User: How does this 63-residue minibinder sit on its target, a phage envelope protein from Bacteroidota, or possibly one domain of it?

Target: MFTIAEIKAAHSNVKSGADFPAYITTIHGMGVIRYDVYVSDGHTDYYGERDFKISSDGKYDQLTISDVSNPGQFKVDLKAHQQGKTDYLTFCKDAAKSGVYKWQVVMKTLTCIYFDGAGQALLAEIIPQ

Starting design: QFESWLKGVDGETARRFSSLVEQMFAAAMAIRKDPGNEAARKRHASLLEQFNDLLEENRAKNQ

Computed backbone of the complex, before any changes:
């Protein structure tokens, strides 16, 4: 099984979005099949085979997630972030304001799916580059 | 295995999502086996677009 220390070591090589595909390949090779990033504080749950699960600590102070989802505004903010116009915390604040509760990176399908607090999928993207 | 996030989706819509996920998995496998497979990458992107269209359709249905 994999550990938080191993994942953190792999993530330390990510300097920009261009490094993200290599990171994904690395943690998939370690046994990560999916991970969920929680917008409220940035913690991540990493899943492996046979219900194996480990969790990271939160990365920032608690954000309030809007009860009203706004997929249209979120699409705009996601694109701006992918273009480098917002840093990670700003993107998370934008996501929270548009009702994004978490996003899920799925290794088998190479997709990232964004969810609201009611569990509704709002948008799917190719795993960020 | 069907993703838990499809909970609460009607049976026909859930079947359509499941079919798209299976095809996306196949396209992703082809990309892994050969990262230069442009046809598989285009297929994956097209399936994702269909997936997002279905998400919008489902939201409109449940308004």
């Amino acid at each position: 099984m994999f550990t938080i220390a191993e994942i953190k070591a792999a993530h330390s090589n990510v300097k920009s979005g261009a490094d993200f595909p290599a990171y994904i390949t690395t943690i998939h090779g370690m046994g990560v099949i999916r991970y969920d990033v929680y917008v409220s504080d940035g913690h991540t749950d990493y899943y492996g085979e046979r219900d194996f699960k480990i969790s990271s600590d939160g990365k920032y102070d608690q954000l309030t997630i809007s009860d009203v989802s706004n997929p249209g505004q979120f699409k705009v903010d996601l694109k701006a972030h992918q273009q480098g116009k917002t840093d990670y915390l700003t993107f998370c604040k934008d996501a929270a304001k548009s009702g994004v509760y978490k996003w899920q990176v799925v290794m088998k399908t190479l997709t990232c799916i964004y969810f609201d607090g009611a569990g509704q999928a709002l948008l799917a993207e190719i795993i960020p580059q | 295995q069907f993703e838990s996030w499809l909970k609460g989706v009607d049976g026909e819509t859930a079947r359509r999502f499941s079919s798209l996920v299976e095809q996306m998995f196949a396209a992703a496998m082809a990309i892994r086996k050969d990262p230069g497979n442009e046809a598989a990458r285009k297929r994956h992107a097209s399936l994702l677009e269909q997936f997002n269209d279905l998400l919008e359709e489902n939201r409109a249905k449940n308004q």

Reply: Every structure and outcome here is predicted rather than measured. Binder helix 2 lies against target residues 107 to 111, while helix 3 follows target residues 121 to 126, with helix 1 adding W5 nearby. The binder's R32, H44, N52 and R59 hydrogen-bond to the target backbone, and its E56 forms a salt bridge with target K75.

User: What does editing the binder with A28->L/A45->S/R59->F do?

Reply: Predicted affinity is far lower than the start's. Binder A28 sits against target T109 and L110, A45 grazes target I126, and R59 bonds to the target's L122 backbone. Leucine may crowd its site, and phenylalanine cannot make that bond, but the variant cannot be placed reliably, so the cause stays open.

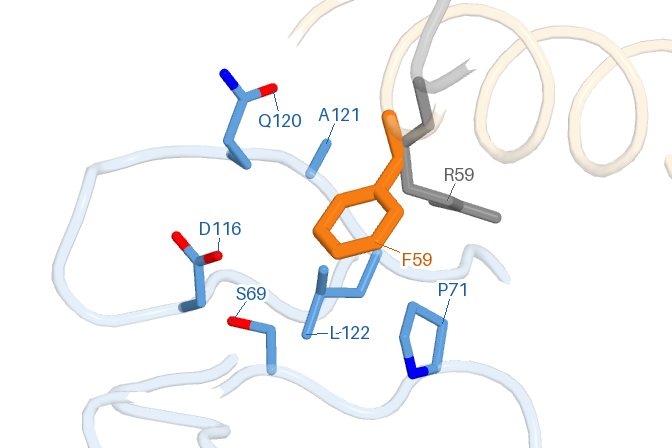
R59->F near target P71 and L122, with the old side chain gray, the new one orange and target residues blue. Throughout, dashed lines are the polar contacts of just the one model drawn; the text goes by what most predictions agree on, which may be fewer bonds.

User: And I31->W?

Reply: It ranks worse than the start. Isoleucine on helix 2 rests on target L110, whereas tryptophan meets target I126 and Q129 instead. Binder Q1 gains a hydrogen bond to target R34, but the new contacts apparently do not make up for leaving L110.

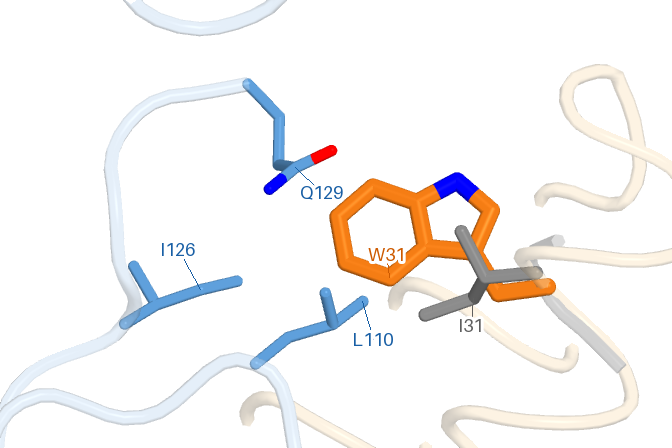
I31->W with target L110, I126 and Q129.

User: How does F51->W fare?

Reply: This variant underperforms the start in silico. The helix 3 phenylalanine lies against target A124. With tryptophan there is no dependable pose, which suggests the larger ring does not fit there.

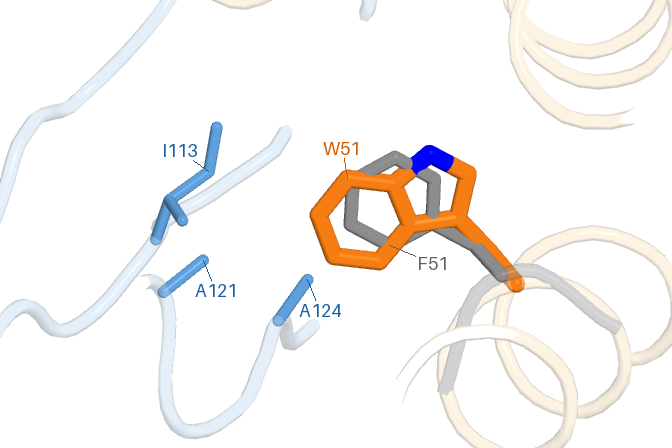
F51->W beside target I113, A121 and A124.

User: What about N52->T/R59->K?

Reply: It is predicted to bind far worse than the start. Binder N52 and R59 hold helix 3 to the target backbone at A124 and L122. Threonine is shorter and lysine offers fewer hydrogen-bonding options, so either bond could suffer, though the pose is too uncertain to tell.

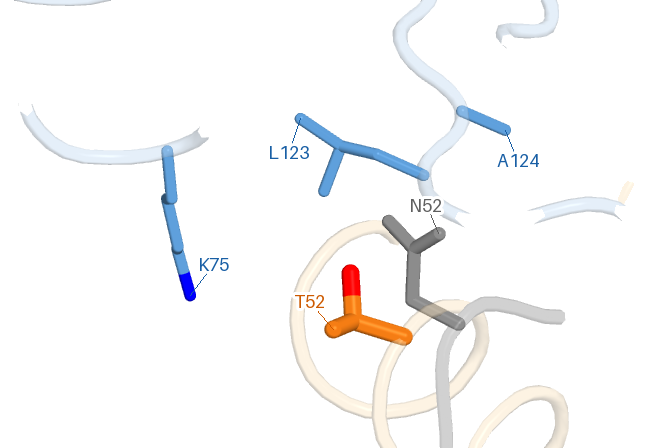
N52->T with target K75, L123 and A124.

User: What happens with F25->E?

Reply: The modelled interface improves, and this variant becomes the running best. Phenylalanine on helix 2 touches target K108; glutamate keeps that contact and adds target T109. A negative side chain plausibly suits the neighbouring lysine better than an oily ring, although no salt bridge appears.

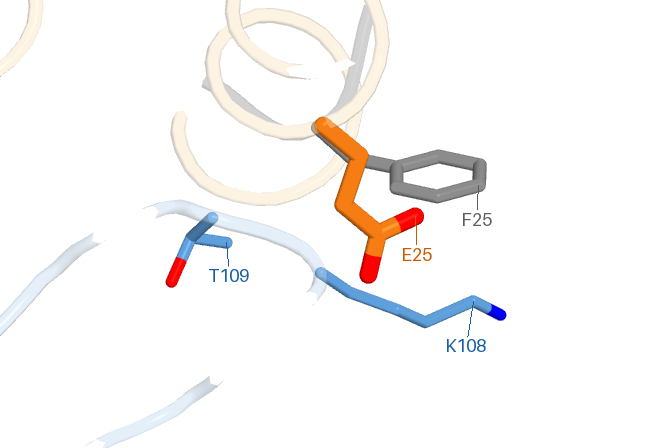
F25->E beside target K108 and T109.

User: And L55->H on top of that?

Reply: Predicted affinity is lower. Leucine on helix 3 covers target A121 and L123, while histidine keeps only A121, which binder W5 no longer touches. Despite added packing by binder F51 and R59, the more polar ring seems a poor match for this hydrophobic patch.

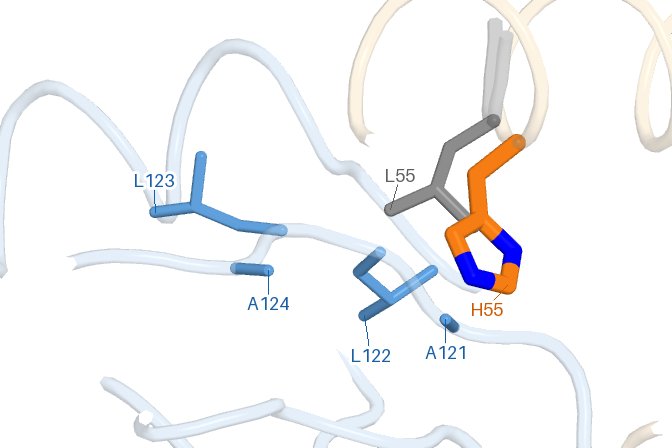
L55->H with target A121, L122, L123 and A124.

User: How about A28->Y/N52->W/E56->W?

Reply: It ranks far worse than the running best, and no trustworthy pose emerges. Large rings replace the alanine against target T109 and L110, the asparagine bonded to target A124, and the glutamate paired with target K75. Crowding and lost polar contacts could both contribute.

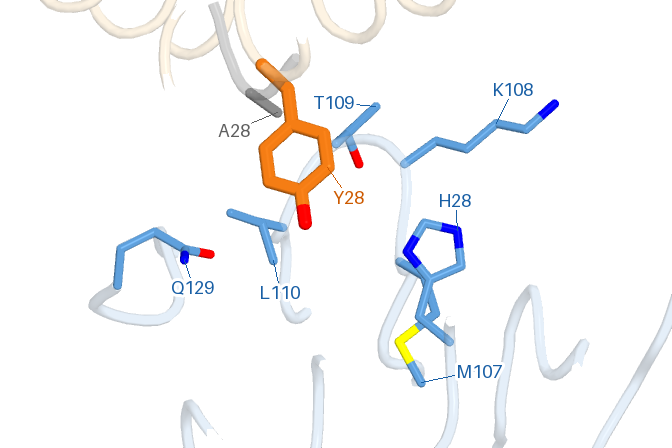
A28->Y among target H28, M107, T109 and L110.

User: What does E25->Y/E49->Q/N58->Y give?

Reply: The modelled interface deteriorates sharply. Binder Y25 touches target K108 but loses T109, echoing the original phenylalanine. On helix 3, position 49 has no lasting target contact either way, and Y58 only brushes target Q120. Losing glutamate at 25 may matter, but these modest contact changes do not explain so large a drop.

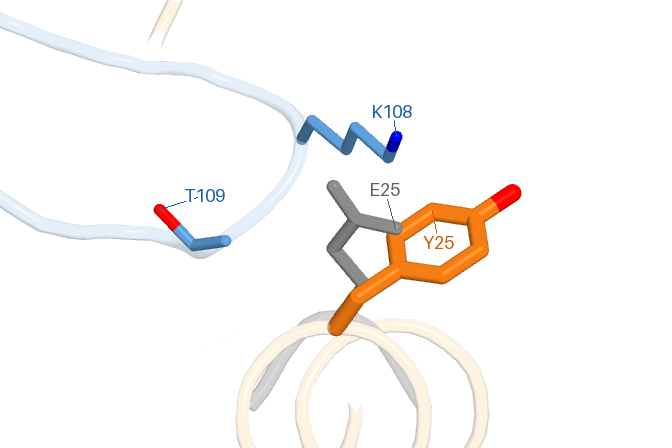
E25->Y next to target K108 and T109.

User: And Q1->Y/L55->Y?

Reply: Predicted affinity is far lower than for the running best. The binder's terminal Q1 hydrogen-bonds to target R34, and its L55 rests on target A121 and L123. Tyrosine may be too bulky at 55, but without a reliable pose neither edit can be singled out.

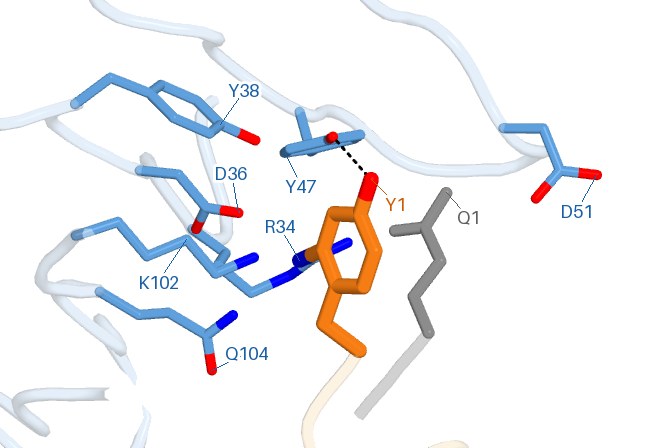
Q1->Y near target R34, Y47, D51 and Q104.

User: What about Q1->S/M29->E?

Reply: This variant ranks better and becomes the running best, retaining E25. Serine gives up the bond to target R34 and only skims it and target Q104. Position 29 on helix 2 makes no consistent target contact before or after, while binder W5 adds target Q120. The contacts do not clearly explain the gain, but the R34 bond looks dispensable.

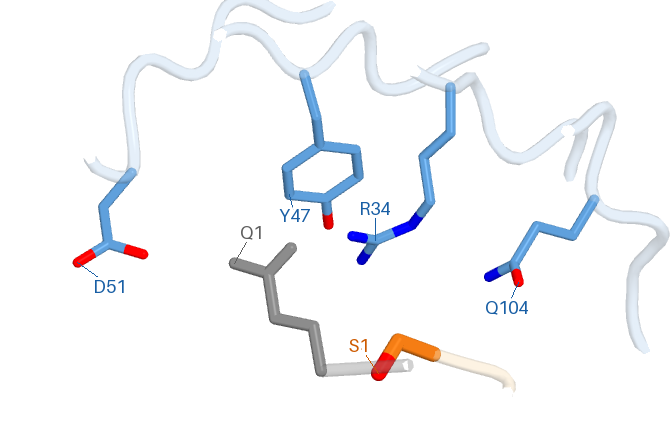
Q1->S with target R34, Y47, D51 and Q104.

User: How does E25->D/N52->L compare?

Reply: It is predicted to bind far worse, and its placement is uncertain. Aspartate keeps the charge beside target K108 but shortens the reach. Leucine's side chain cannot reproduce asparagine's hydrogen bond to the target's A124 backbone, a plausible cost that this pair does not isolate.

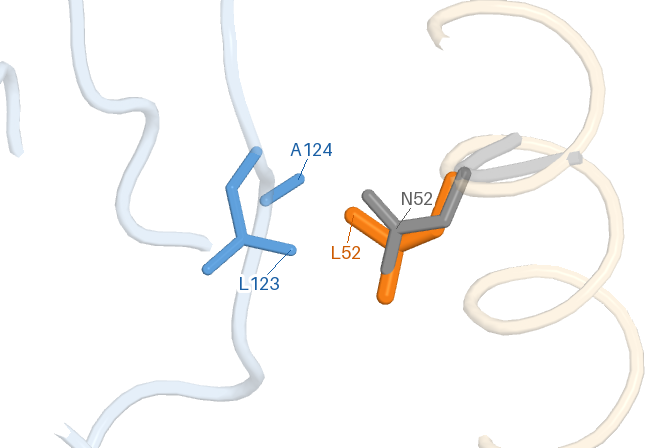
N52->L near target L123 and A124, with the variant laid onto the earlier design's pose.

User: And M24->H/R41->L?

Reply: The pair underperforms the running best by a wide margin in silico. Methionine on helix 2 spans target T109 and T111, whereas histidine reaches only T109. On helix 3, leucine loses arginine's faint contact with target Q129. Binder R32 gains a bond to the target's K108 backbone, apparently too little to compensate.

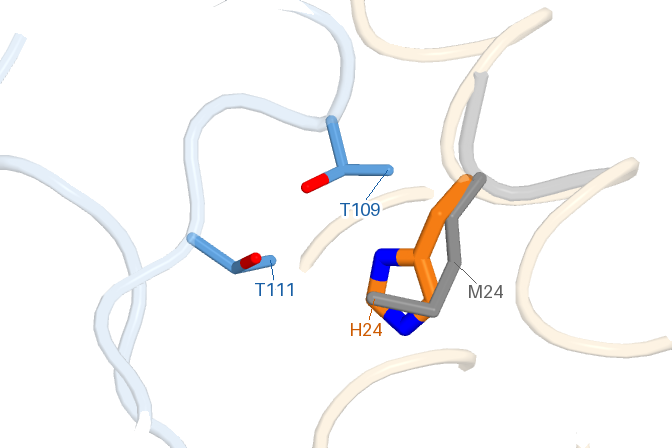
M24->H beside target T109 and T111.

User: What happens with W5->F/L48->K/L55->I?

Reply: Predicted affinity is higher, so all three edits join the running best. Binder K48 keeps leucine's packing along target A124, E125 and I126 and adds a salt bridge to E125, as suits a hydrocarbon stem with a positive tip. Binder I55 adds target L122 to A121 and L123, while F5 keeps target Q120 and A121 but leaves F115. Elsewhere, binder F51 gains target I113, and R59 loses its bond to target L122. The salt bridge may help, but the credit belongs to the set.

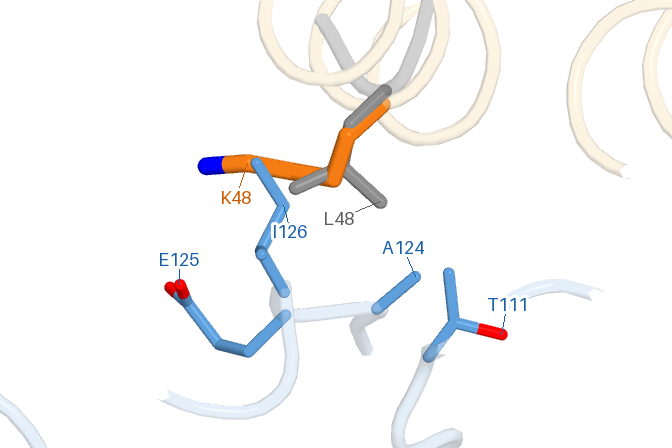
L48->K with target T111, A124, E125 and I126.

User: How about K48->L/I55->F/R59->H?

Reply: That ranks far worse than the running best. Leucine preserves the packing but forfeits the salt bridge to target E125. Phenylalanine trades target L122 for I113 and A124, and histidine loses arginine's hydrogen bond to target S69. Binder M24 and F51 also lose target T111 and I113, respectively, so the cost may be spread across the interface.

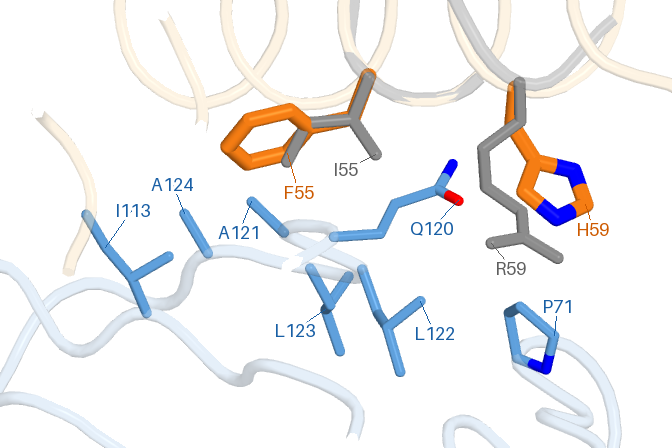
I55->F/R59->H among target P71, I113, A121, L123 and A124.

User: What does F2->Y/F51->Y/N52->S do?

Reply: Predicted affinity is much lower, with no dependable pose. Binder F2 lies on target I113 and F115, and binder F51 on target I113 and A124. Added hydroxyls may be unwelcome on these nonpolar surfaces, and serine may be too short to keep asparagine's bond to the target backbone.

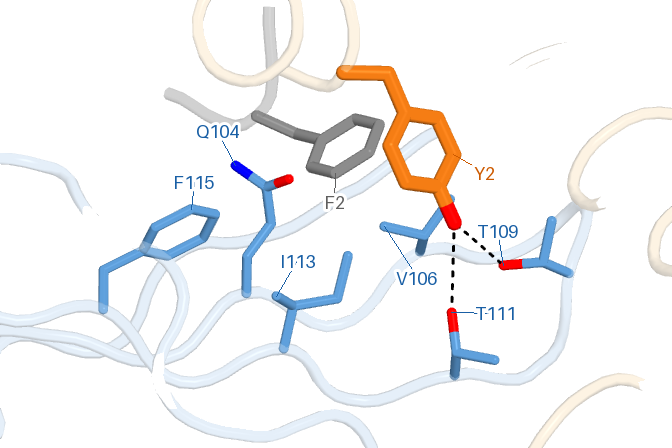
F2->Y near target V106, T111, I113 and F115.

User: And F5->V/E25->R/A45->M?

Reply: The modelled interface deteriorates greatly, and the binder shifts. Valine meets target I113 instead of Q120 and A121, arginine leaves target K108 to bond with the T109 and L110 backbone, and methionine loses alanine's light touch on target I126. Helix 1 gains contacts, but binder M24 loses target T109 and T111, and binder A28 also loses T109. The new bonds seem not to repay the disturbed packing.

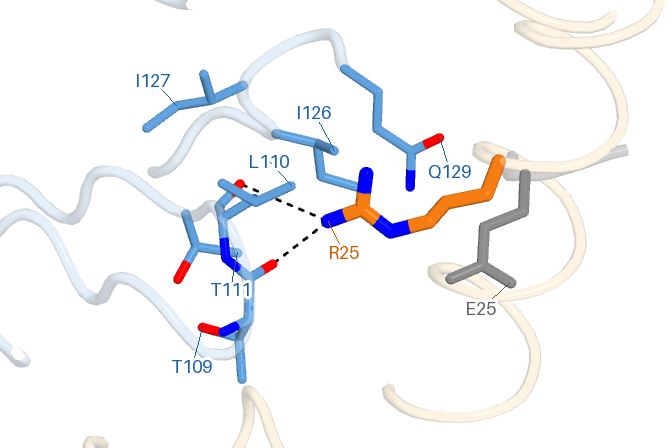
E25->R near target T109, L110 and T111, with the old binder laid onto the new pose.

User: Which design ranks best overall?

Reply: The one carrying Q1->S/W5->F/F25->E/M29->E/L48->K/L55->I, which is predicted to bind far better than the start and has a confidently modelled interface.

Its sequence: SFESFLKGVDGETARRFSSLVEQMEAAAEAIRKDPGNEAARKRHASLKEQFNDLIEENRAKNQ

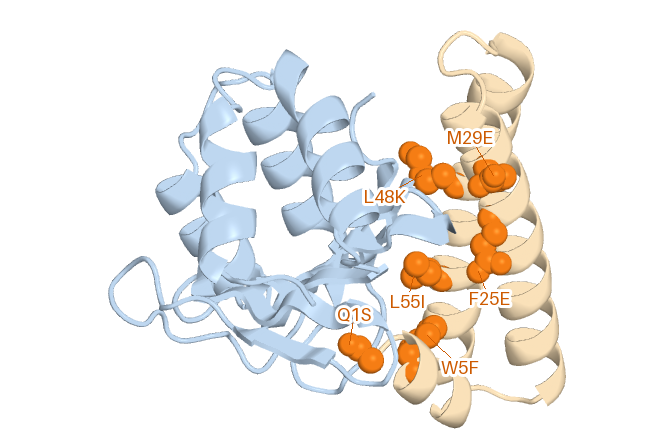
The whole final complex, with the target pale blue, the binder pale orange and side chains that differ from the start as orange spheres.

User: What does this target want from a binder?

Reply: The predictions favor closely fitted nonpolar side chains along the target's strands: binder M24, A28 and I31 over target T109 to T111, F2 and F51 around target I113, and F5 and I55 around target A121. Polar anchors surround them, with binder R32, H44 and N52 bonding to the target backbone and R59 to target S69. They also favor complementary charges: binder E25 near target K108, K48 with target E125, and E56 with target K75.

Single edits argue against tryptophan at binder position 31 or 51 and histidine at 55. Less directly, combined edits argue against bulk at 28, aromatic rings at 55, and replacing N52 or R59.